Target, a PepSY domain-containing protein from Bacillaceae: MDKKYIEETASNVAAEYMLVEEDIDFVVTDVQITKEDVGVAFVNGYVRNEKNKKYSVMVDYRADFDIGGYGEIDDEK

Starting nanobody: ELQLVESGGGLVQAGGSLTVSCAASGRLDKVYLVGWSRQAPGKERELVAGIFSPGGKFYADTVKGRFTISRDNAKNTLYLQMNSLKPEDTAMYYCAALVKTSPDDLDPYWGQGTQVTVSG

This is the structural model for those sequences.
Amino acid sequence: MDKKYIEETASNVAAEYMLVEEDIDFVVTDVQITKEDVGVAFVNGYVRNEKNKKYSVMVDYRADFDIGGYGEIDDEK
Amino acid sequence: ELQLVESGGGLVQAGGSLTVSCAASGRLDKVYLVGWSRQAPGKERELVAGIFSPGGKFYADTVKGRFTISRDNAKNTLYLQMNSLKPEDTAMYYCAALVKTSPDDLDPYWGQGTQVTVSG
Repeated sequence: MDKKYIEETASNVAAEYMLVEEDIDFVVTDVQITKEDVGVAFVNGYVRNEKNKKYSVMVDYRADFDIGGYGEIDDEK
Repeated sequence: ELQLVESGGGLVQAGGSLTVSCAASGRLDKVYLVGWSRQAPGKERELVAGIFSPGGKFYADTVKGRFTISRDNAKNTLYLQMNSLKPEDTAMYYCAALVKTSPDDLDPYWGQGTQVTVSG
């Protein structure tokens, strides 16, 4: 599967999930793609107008880009 | 080169608890992500928990509320505390570290796994 396709598709589904399901206006900053034996993409970003609230959204690109989970990236103590 | 060695697996009764550990030959707080995956017979490997640099955690829905991931940076050790264990948690548990080796590359490092068996 093409890395560009994974990046674009994962970004779109993660942003949609965060907005629709979590009511979070998520601004994607980058996508980290793992090999198929891990099979996930980590879509990183922040909350619009709250750049210190960062999240990573785990997208399972082997399973039709289903959202596997997400977590807040803690950047303070 | 980063090496990962899992330990702490074993046989446990349903409802019980177990901690698995992963000893690393290098710093775990300098990798993109450290985590635990598991593979049951006949199933694909499943990433169940992870810690991002700088410290955010995630859990798969199948283990959320029952499993806790933690990291001891001084010891270069990753832990997975498993509570309220069920027979379906039976699997080989693998430590994984994802290391960013270039702007475009996220290289995986794997342990050999530790077996967790949950009997009813």

The site lay mostly on the target's strands, where F42 and M58 offered a hydrophobic patch to the nanobody's CDR loops and framework. Around it, the target's Q32 and N44 made hydrogen bonds, R62 formed a salt bridge, and I73 met CDR2.

Numbering runs sequentially along each chain, without an antibody scheme. All structures and changes in binding described here were computed, and none was measured. Each mutant was compared with the baseline, the best design up to that point.

## Mutant 1: P54S+P103S

In the nanobody, P54 of CDR2 rested on target I73, while P103 of CDR3 had no steady partner. Predicted affinity was about the same with serine at both, so the baseline stayed. S54 touched target I73 and D74 and hydrogen-bonded to the D74 backbone, for no evident benefit.

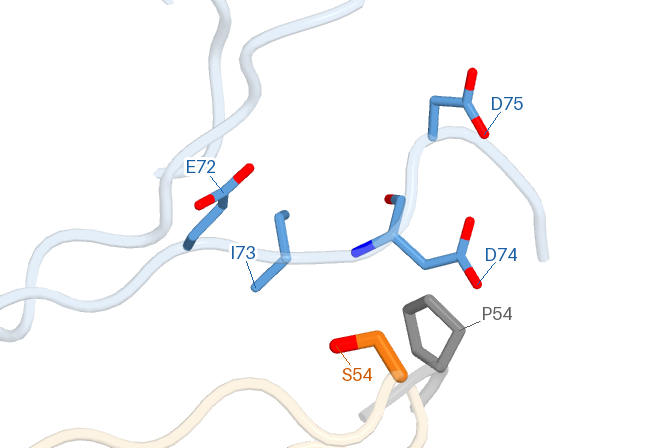
P54S near target E72, I73, D74 and D75, with the old side chain gray, the new one orange and target residues blue. The close-ups each come from a single predicted structure, whose polar contacts are dashed; the text counts only contacts that most of the models share.

## Mutant 2: L33I+P54N

This pair changed P54 again, along with CDR1's L33, which lay against target F42. The mutant ranked about level with the baseline and was not kept. The isoleucine still met F42, suggesting a tolerated hydrophobic swap, while the asparagine traded contact with target I73 for a hydrogen bond to the D74 backbone.

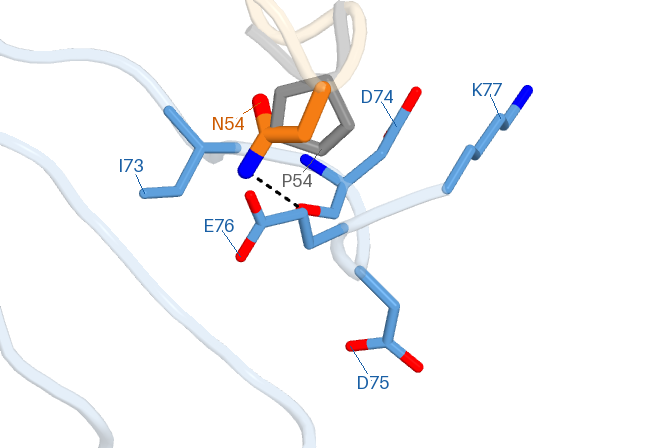
P54N beside the target stretch from I73 to K77.

## Mutant 3: L98T

L98 in CDR3 also leaned on target F42. Threonine was computed to be highly unfavorable, and the complex could not be modelled reliably. A shorter, more polar side chain probably covered the aromatic ring poorly.

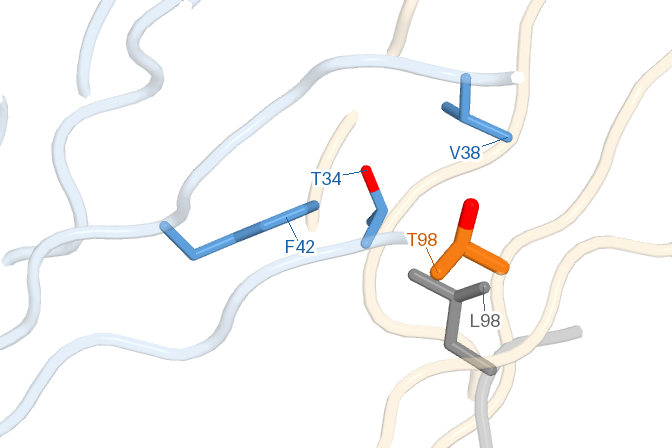
L98T with target T34, V38 and F42.

## Mutant 4: P54A+G56F+K100S

In CDR2, P54 touched target I73, and G56 grazed target E72, I73 and D74. CDR3's K100 hydrogen-bonded to target Q32. The triple mutant ranked lower, and its placement on the target was uncertain. Bulk at binder position 56 or loss of the lysine's hydrogen bond could have contributed.

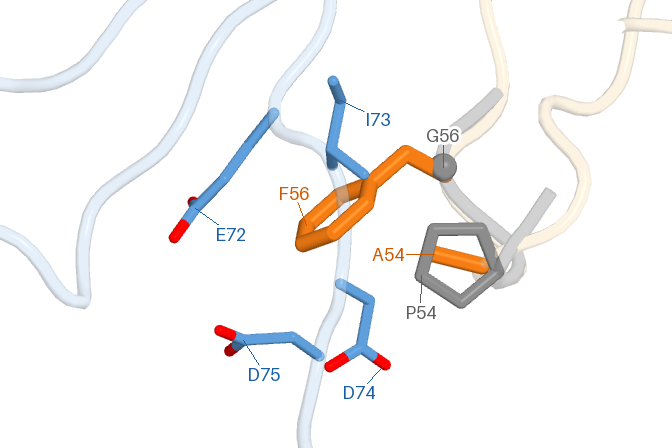
P54A and G56F laid onto the earlier design's pose, with target E72, I73, D74 and D75.

## Mutant 5: P54E+P103T

The nanobody's P54, on target I73, and its unpartnered P103 were replaced together again. The modelled interaction got stronger, and this became the baseline. E54 only brushed target D74 and E76, and T103 found no steady partner, so the contacts did not explain the gain. Neither mutation could be credited alone.

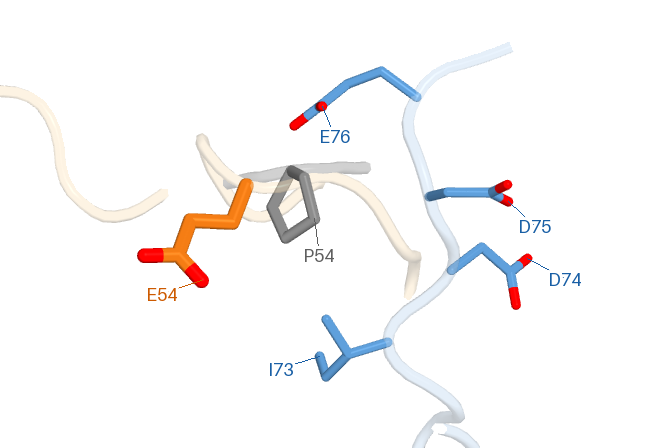
P54E with target I73, D74, D75 and E76.

## Mutant 6: F58Y

CDR2's F58 sat against target F42 and M58. Adding a hydroxyl to its ring lowered predicted affinity. The tyrosine touched target M58, G69 and Y70, and may have been too long or too polar for this spot.

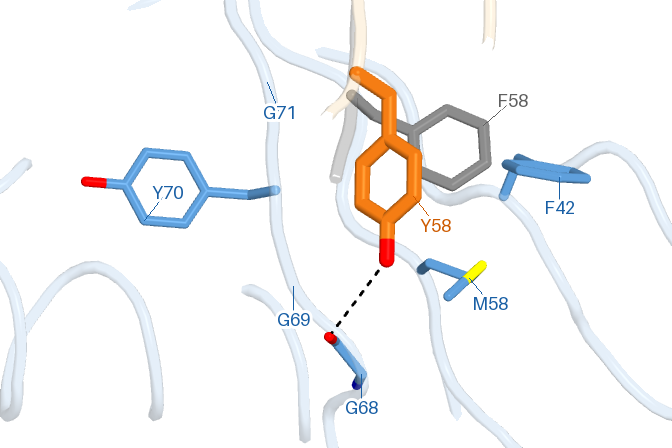
F58Y among target F42, M58, G68, G69, Y70 and G71.

## Mutant 7: G56H

The nanobody's G56 lay just within reach of target E72, I73 and D74. With histidine there, the design was expected to be a much weaker binder. No reliable arrangement emerged, but a ring may not have fitted where glycine had no side chain.

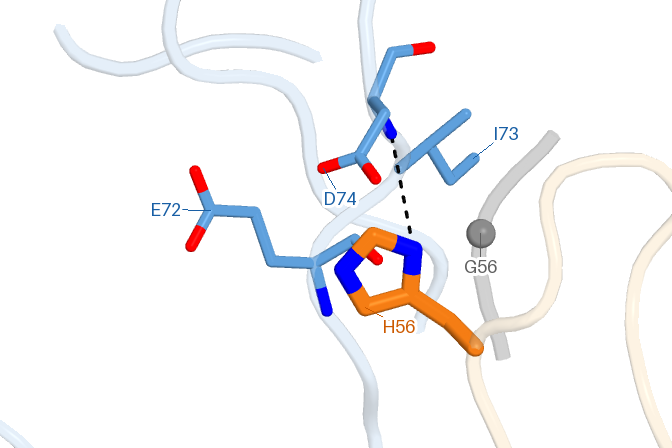
G56H next to target E72, I73 and D74.

## Mutant 8: G56R

The same glycine, skimming target E72 through D74, became arginine. This mutant ranked far lower and could not be placed with confidence. The nearby acids might have welcomed a positive charge, but glycine's small size or backbone freedom apparently mattered more.

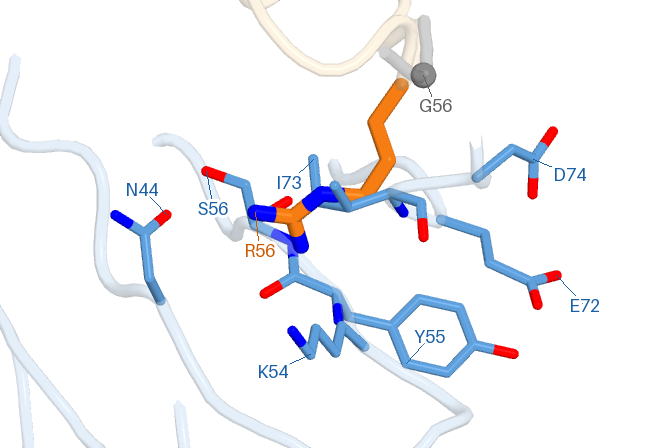
G56R laid onto the earlier design's pose, with target residues including N44, S56, E72, I73 and D74.

## Mutant 9: T103S+D104S+P108S

In CDR3, T103 had no stable contact, D104 formed a salt bridge with target K3, and P108 rested on target V38. The three serines together were computed to be favorable and were carried into the baseline.

S103 made a backbone hydrogen bond to target Q32. S104 hydrogen-bonded to target K3 and paired its backbone with that of target I33. S108 only skimmed target D37 and V38, while the nanobody's L106 gained contact with target F42. The loop may have settled better along the strand, though no single serine was shown to be responsible.

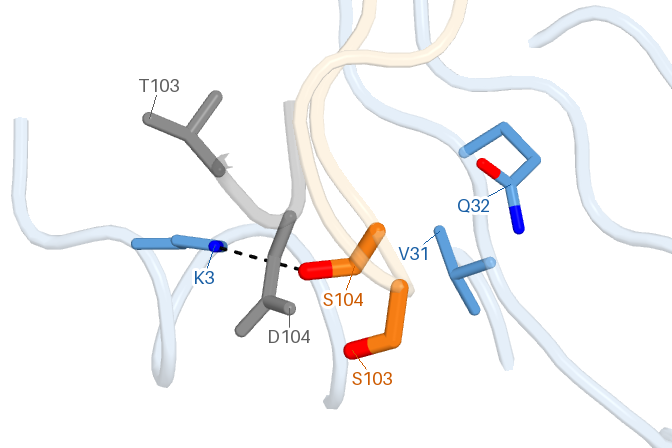
D104S and T103S with target K3, V31 and Q32, the old binder laid onto the new pose.

## Mutant 10: L98F+D107E

Binder L98 touched target T34 and F42, and binder D107 formed a salt bridge with target K35. The pair of mutations weakened the modelled interaction. E107 kept the bridge, but F98 met target T34 and V38 and left F42. Binder K100 also lost its hydrogen bond to target Q32. A poorly fitting ring was a plausible cause, although the glutamate could have contributed.

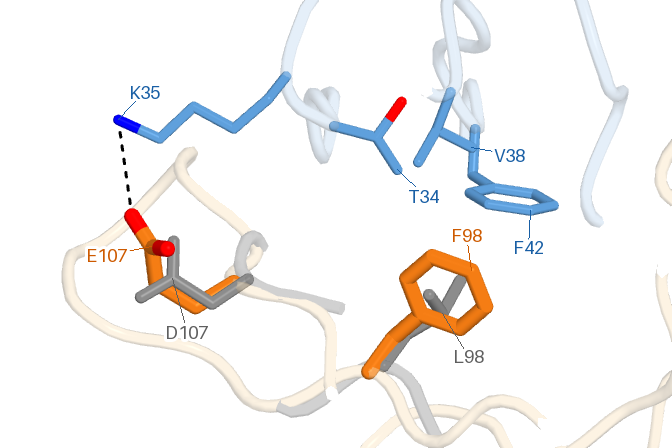
L98F and D107E with target T34, K35, V38 and F42.

## Mutant 11: D105F

D105 in CDR3 paired its charge with K3 on a target helix. Predicted affinity was lower with phenylalanine. The ring lay against target K3, I33 and K35, but the salt bridge disappeared, as did hydrogen bonds from binder K100 and S103 to target Q32 and from binder S104 to target I33. The new packing probably could not repay those polar losses.

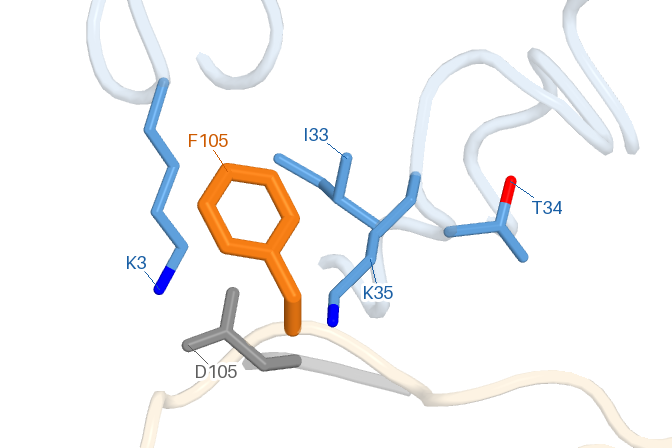
D105F with target K3, I33, T34 and K35.

## Mutant 12: F52R

CDR2's F52 nestled among target F42, S56 and I73. Arginine made the modelled interaction much weaker. It hydrogen-bonded to target N44 and S56 and still reached I73, but neither it nor binder Y32 retained contact with target F42. Putting a charge in this largely hydrophobic spot likely cost more than the hydrogen bonds returned.

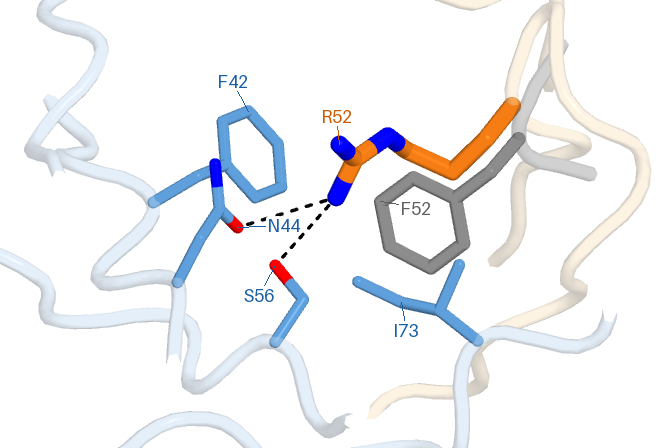
F52R with target F42, N44, S56 and I73.

## Mutant 13: F58I

In this baseline, the nanobody's F58 contacted target M58 and Y70. The isoleucine mutant ranked far higher and became the new baseline. I58 kept both partners and added target S56 and G71, while binder K57 gained a backbone hydrogen bond with target E72. Although binder L47 lost touch with target M58, the compact, branched side chain seemingly let CDR2 fit more closely along the strand.

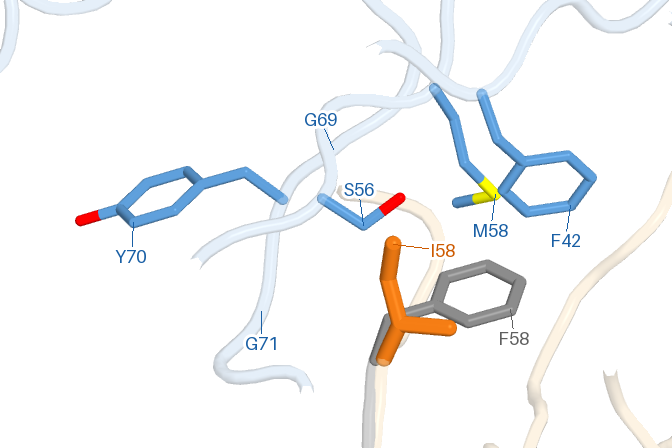
F58I among target F42, S56, M58, G69, Y70 and G71.

## Mutant 14: E54L

Binder E54 now lay against target I73 and D74, its backbone hydrogen-bonded to that of target D75. Leucine was computed to be unfavorable. Only the D74 contact remained, suggesting that a greasy side chain sat less well along this polar loop.

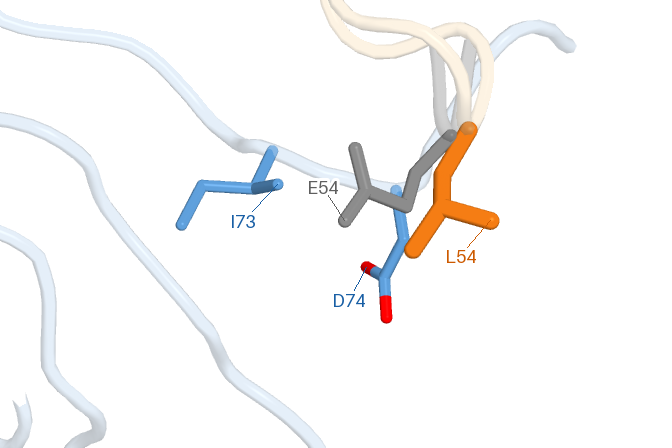
E54L beside target I73 and D74.

## Mutant 15: Y59R+D107S

CDR2's Y59 made glancing contact with target M58 and G68 through Y70, while CDR3's D107 held its salt bridge to target K35. The double mutant was expected to be a weaker binder. R59 stayed as peripheral as the tyrosine, S107 hardly reached target K35, and binder E54 lost its backbone bond to target D75. The missing salt bridge was a likely contributor, though it was not tested alone.

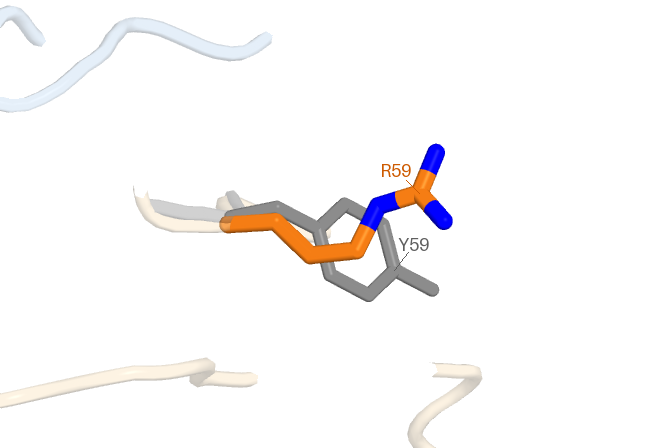
Y59R, with no target residue close enough to be drawn.

## Mutant 16: G56R+L98T+L106Q

Binder G56 now shared a backbone hydrogen bond with target I73, and binder L98 covered target F42. Binder L106 touched target Q32, I33, T34 and F42, and bonded to the I33 backbone. Predicted affinity fell steeply, and no trustworthy complex emerged. G56R and L98T had each been very unfavorable in earlier baselines, so this said little about L106Q.

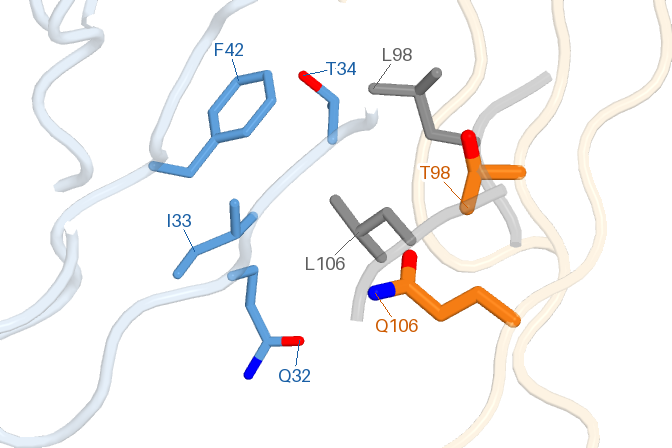
L106Q and L98T laid onto the earlier design's pose, with target Q32, I33, T34 and F42.

## Mutant 17: L33F+G56F+L106I

Binder L33 rested on target F42, G56 bonded to the target's I73 backbone, and L106 spanned target Q32 through T34 and F42. Changing all three was computed to be strongly unfavorable. F33 still met target F42, and F56 lay on target G71, E72 and I73 without the backbone bond. I106 retained only target Q32. Binder F52 and E54 also lost target I73, and binder Y32 lost its hydrogen bond to target N44. The fit appeared disturbed in all three loops, with no one mutation clearly to blame.

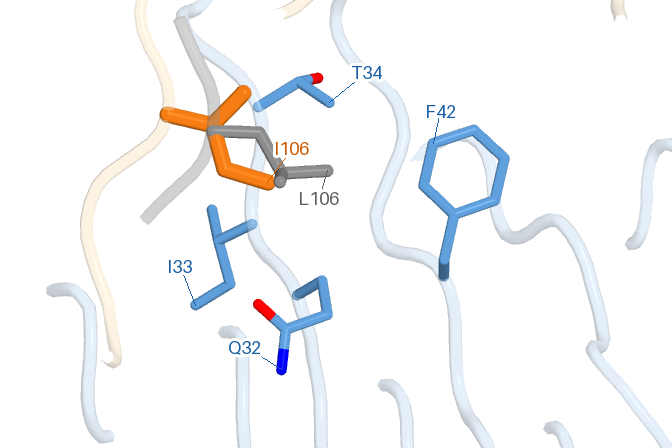
L106I with target Q32, I33, T34 and F42.

## Mutant 18: G55Y

G55 in CDR2 lightly touched target I73, D74 and D75. With tyrosine in its place, the design ranked lower. Y55 reached target K77 and made a backbone hydrogen bond with target D74, but neighboring binder E54 lost its hold on target I73, D74 and D75. The ring probably gained its contacts by displacing more useful ones.

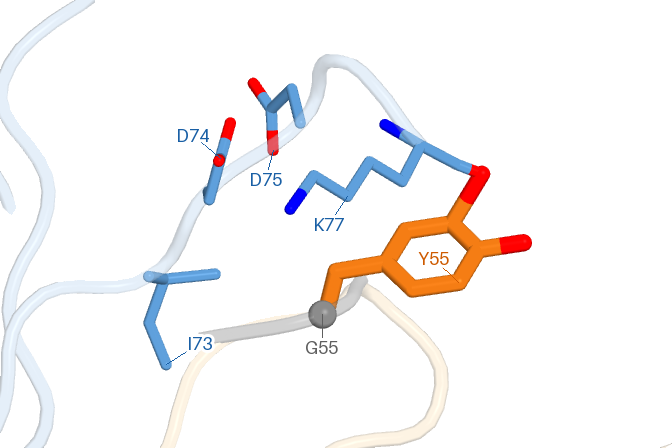
G55Y with target I73, D74, D75 and K77.

## What the predictions favored

Mutant 13 was the best design and ranked far higher than the start, from which it differed by P54E+F58I+P103S+D104S+P108S.

Its sequence: ELQLVESGGGLVQAGGSLTVSCAASGRLDKVYLVGWSRQAPGKERELVAGIFSEGGKIYADTVKGRFTISRDNAKNTLYLQMNSLKPEDTAMYYCAALVKTSSSDLDSYWGQGTQVTVSG

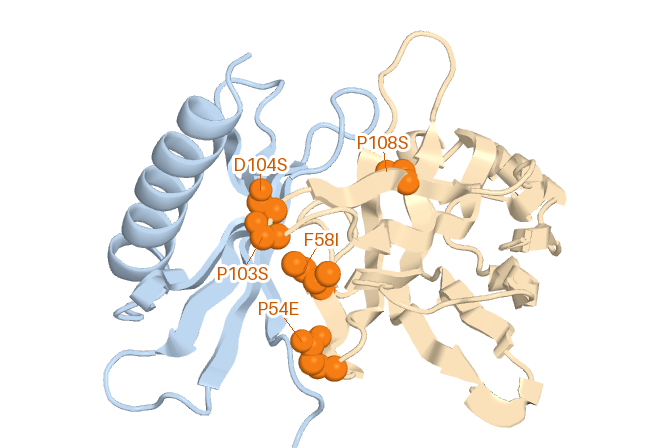
The whole final complex, with the target pale blue, the binder pale orange and side chains that differ from the start as orange spheres.

The predictions favored a hydrophobic cover over target F42, supplied by the nanobody's Y32, L33, L47, F52, L98 and L106. Phenylalanine suited binder position 52 far better than arginine, and leucine suited 98 far better than threonine. At 58, isoleucine outranked both aromatic residues tried.

Around that core, they favored backbone pairing on either side: binder E54, G56 and K57 along the target's E72 to D75 stretch, and binder S103, S104 and L106 along target Q32 and I33. Glycine was preferred at binder positions 55 and 56, and the serines at 103, 104 and 108 helped as a group. Acidic side chains at binder positions 44, 105 and 107 met target R62, K3 and K35, respectively.

The changes to avoid, by these predictions, were bulk at those CDR2 glycines, charge or polarity in the hydrophobic core, and removal of the CDR3 acids at 105 and 107. New contacts tended to be a poor trade when they cost backbone hydrogen bonds already in place.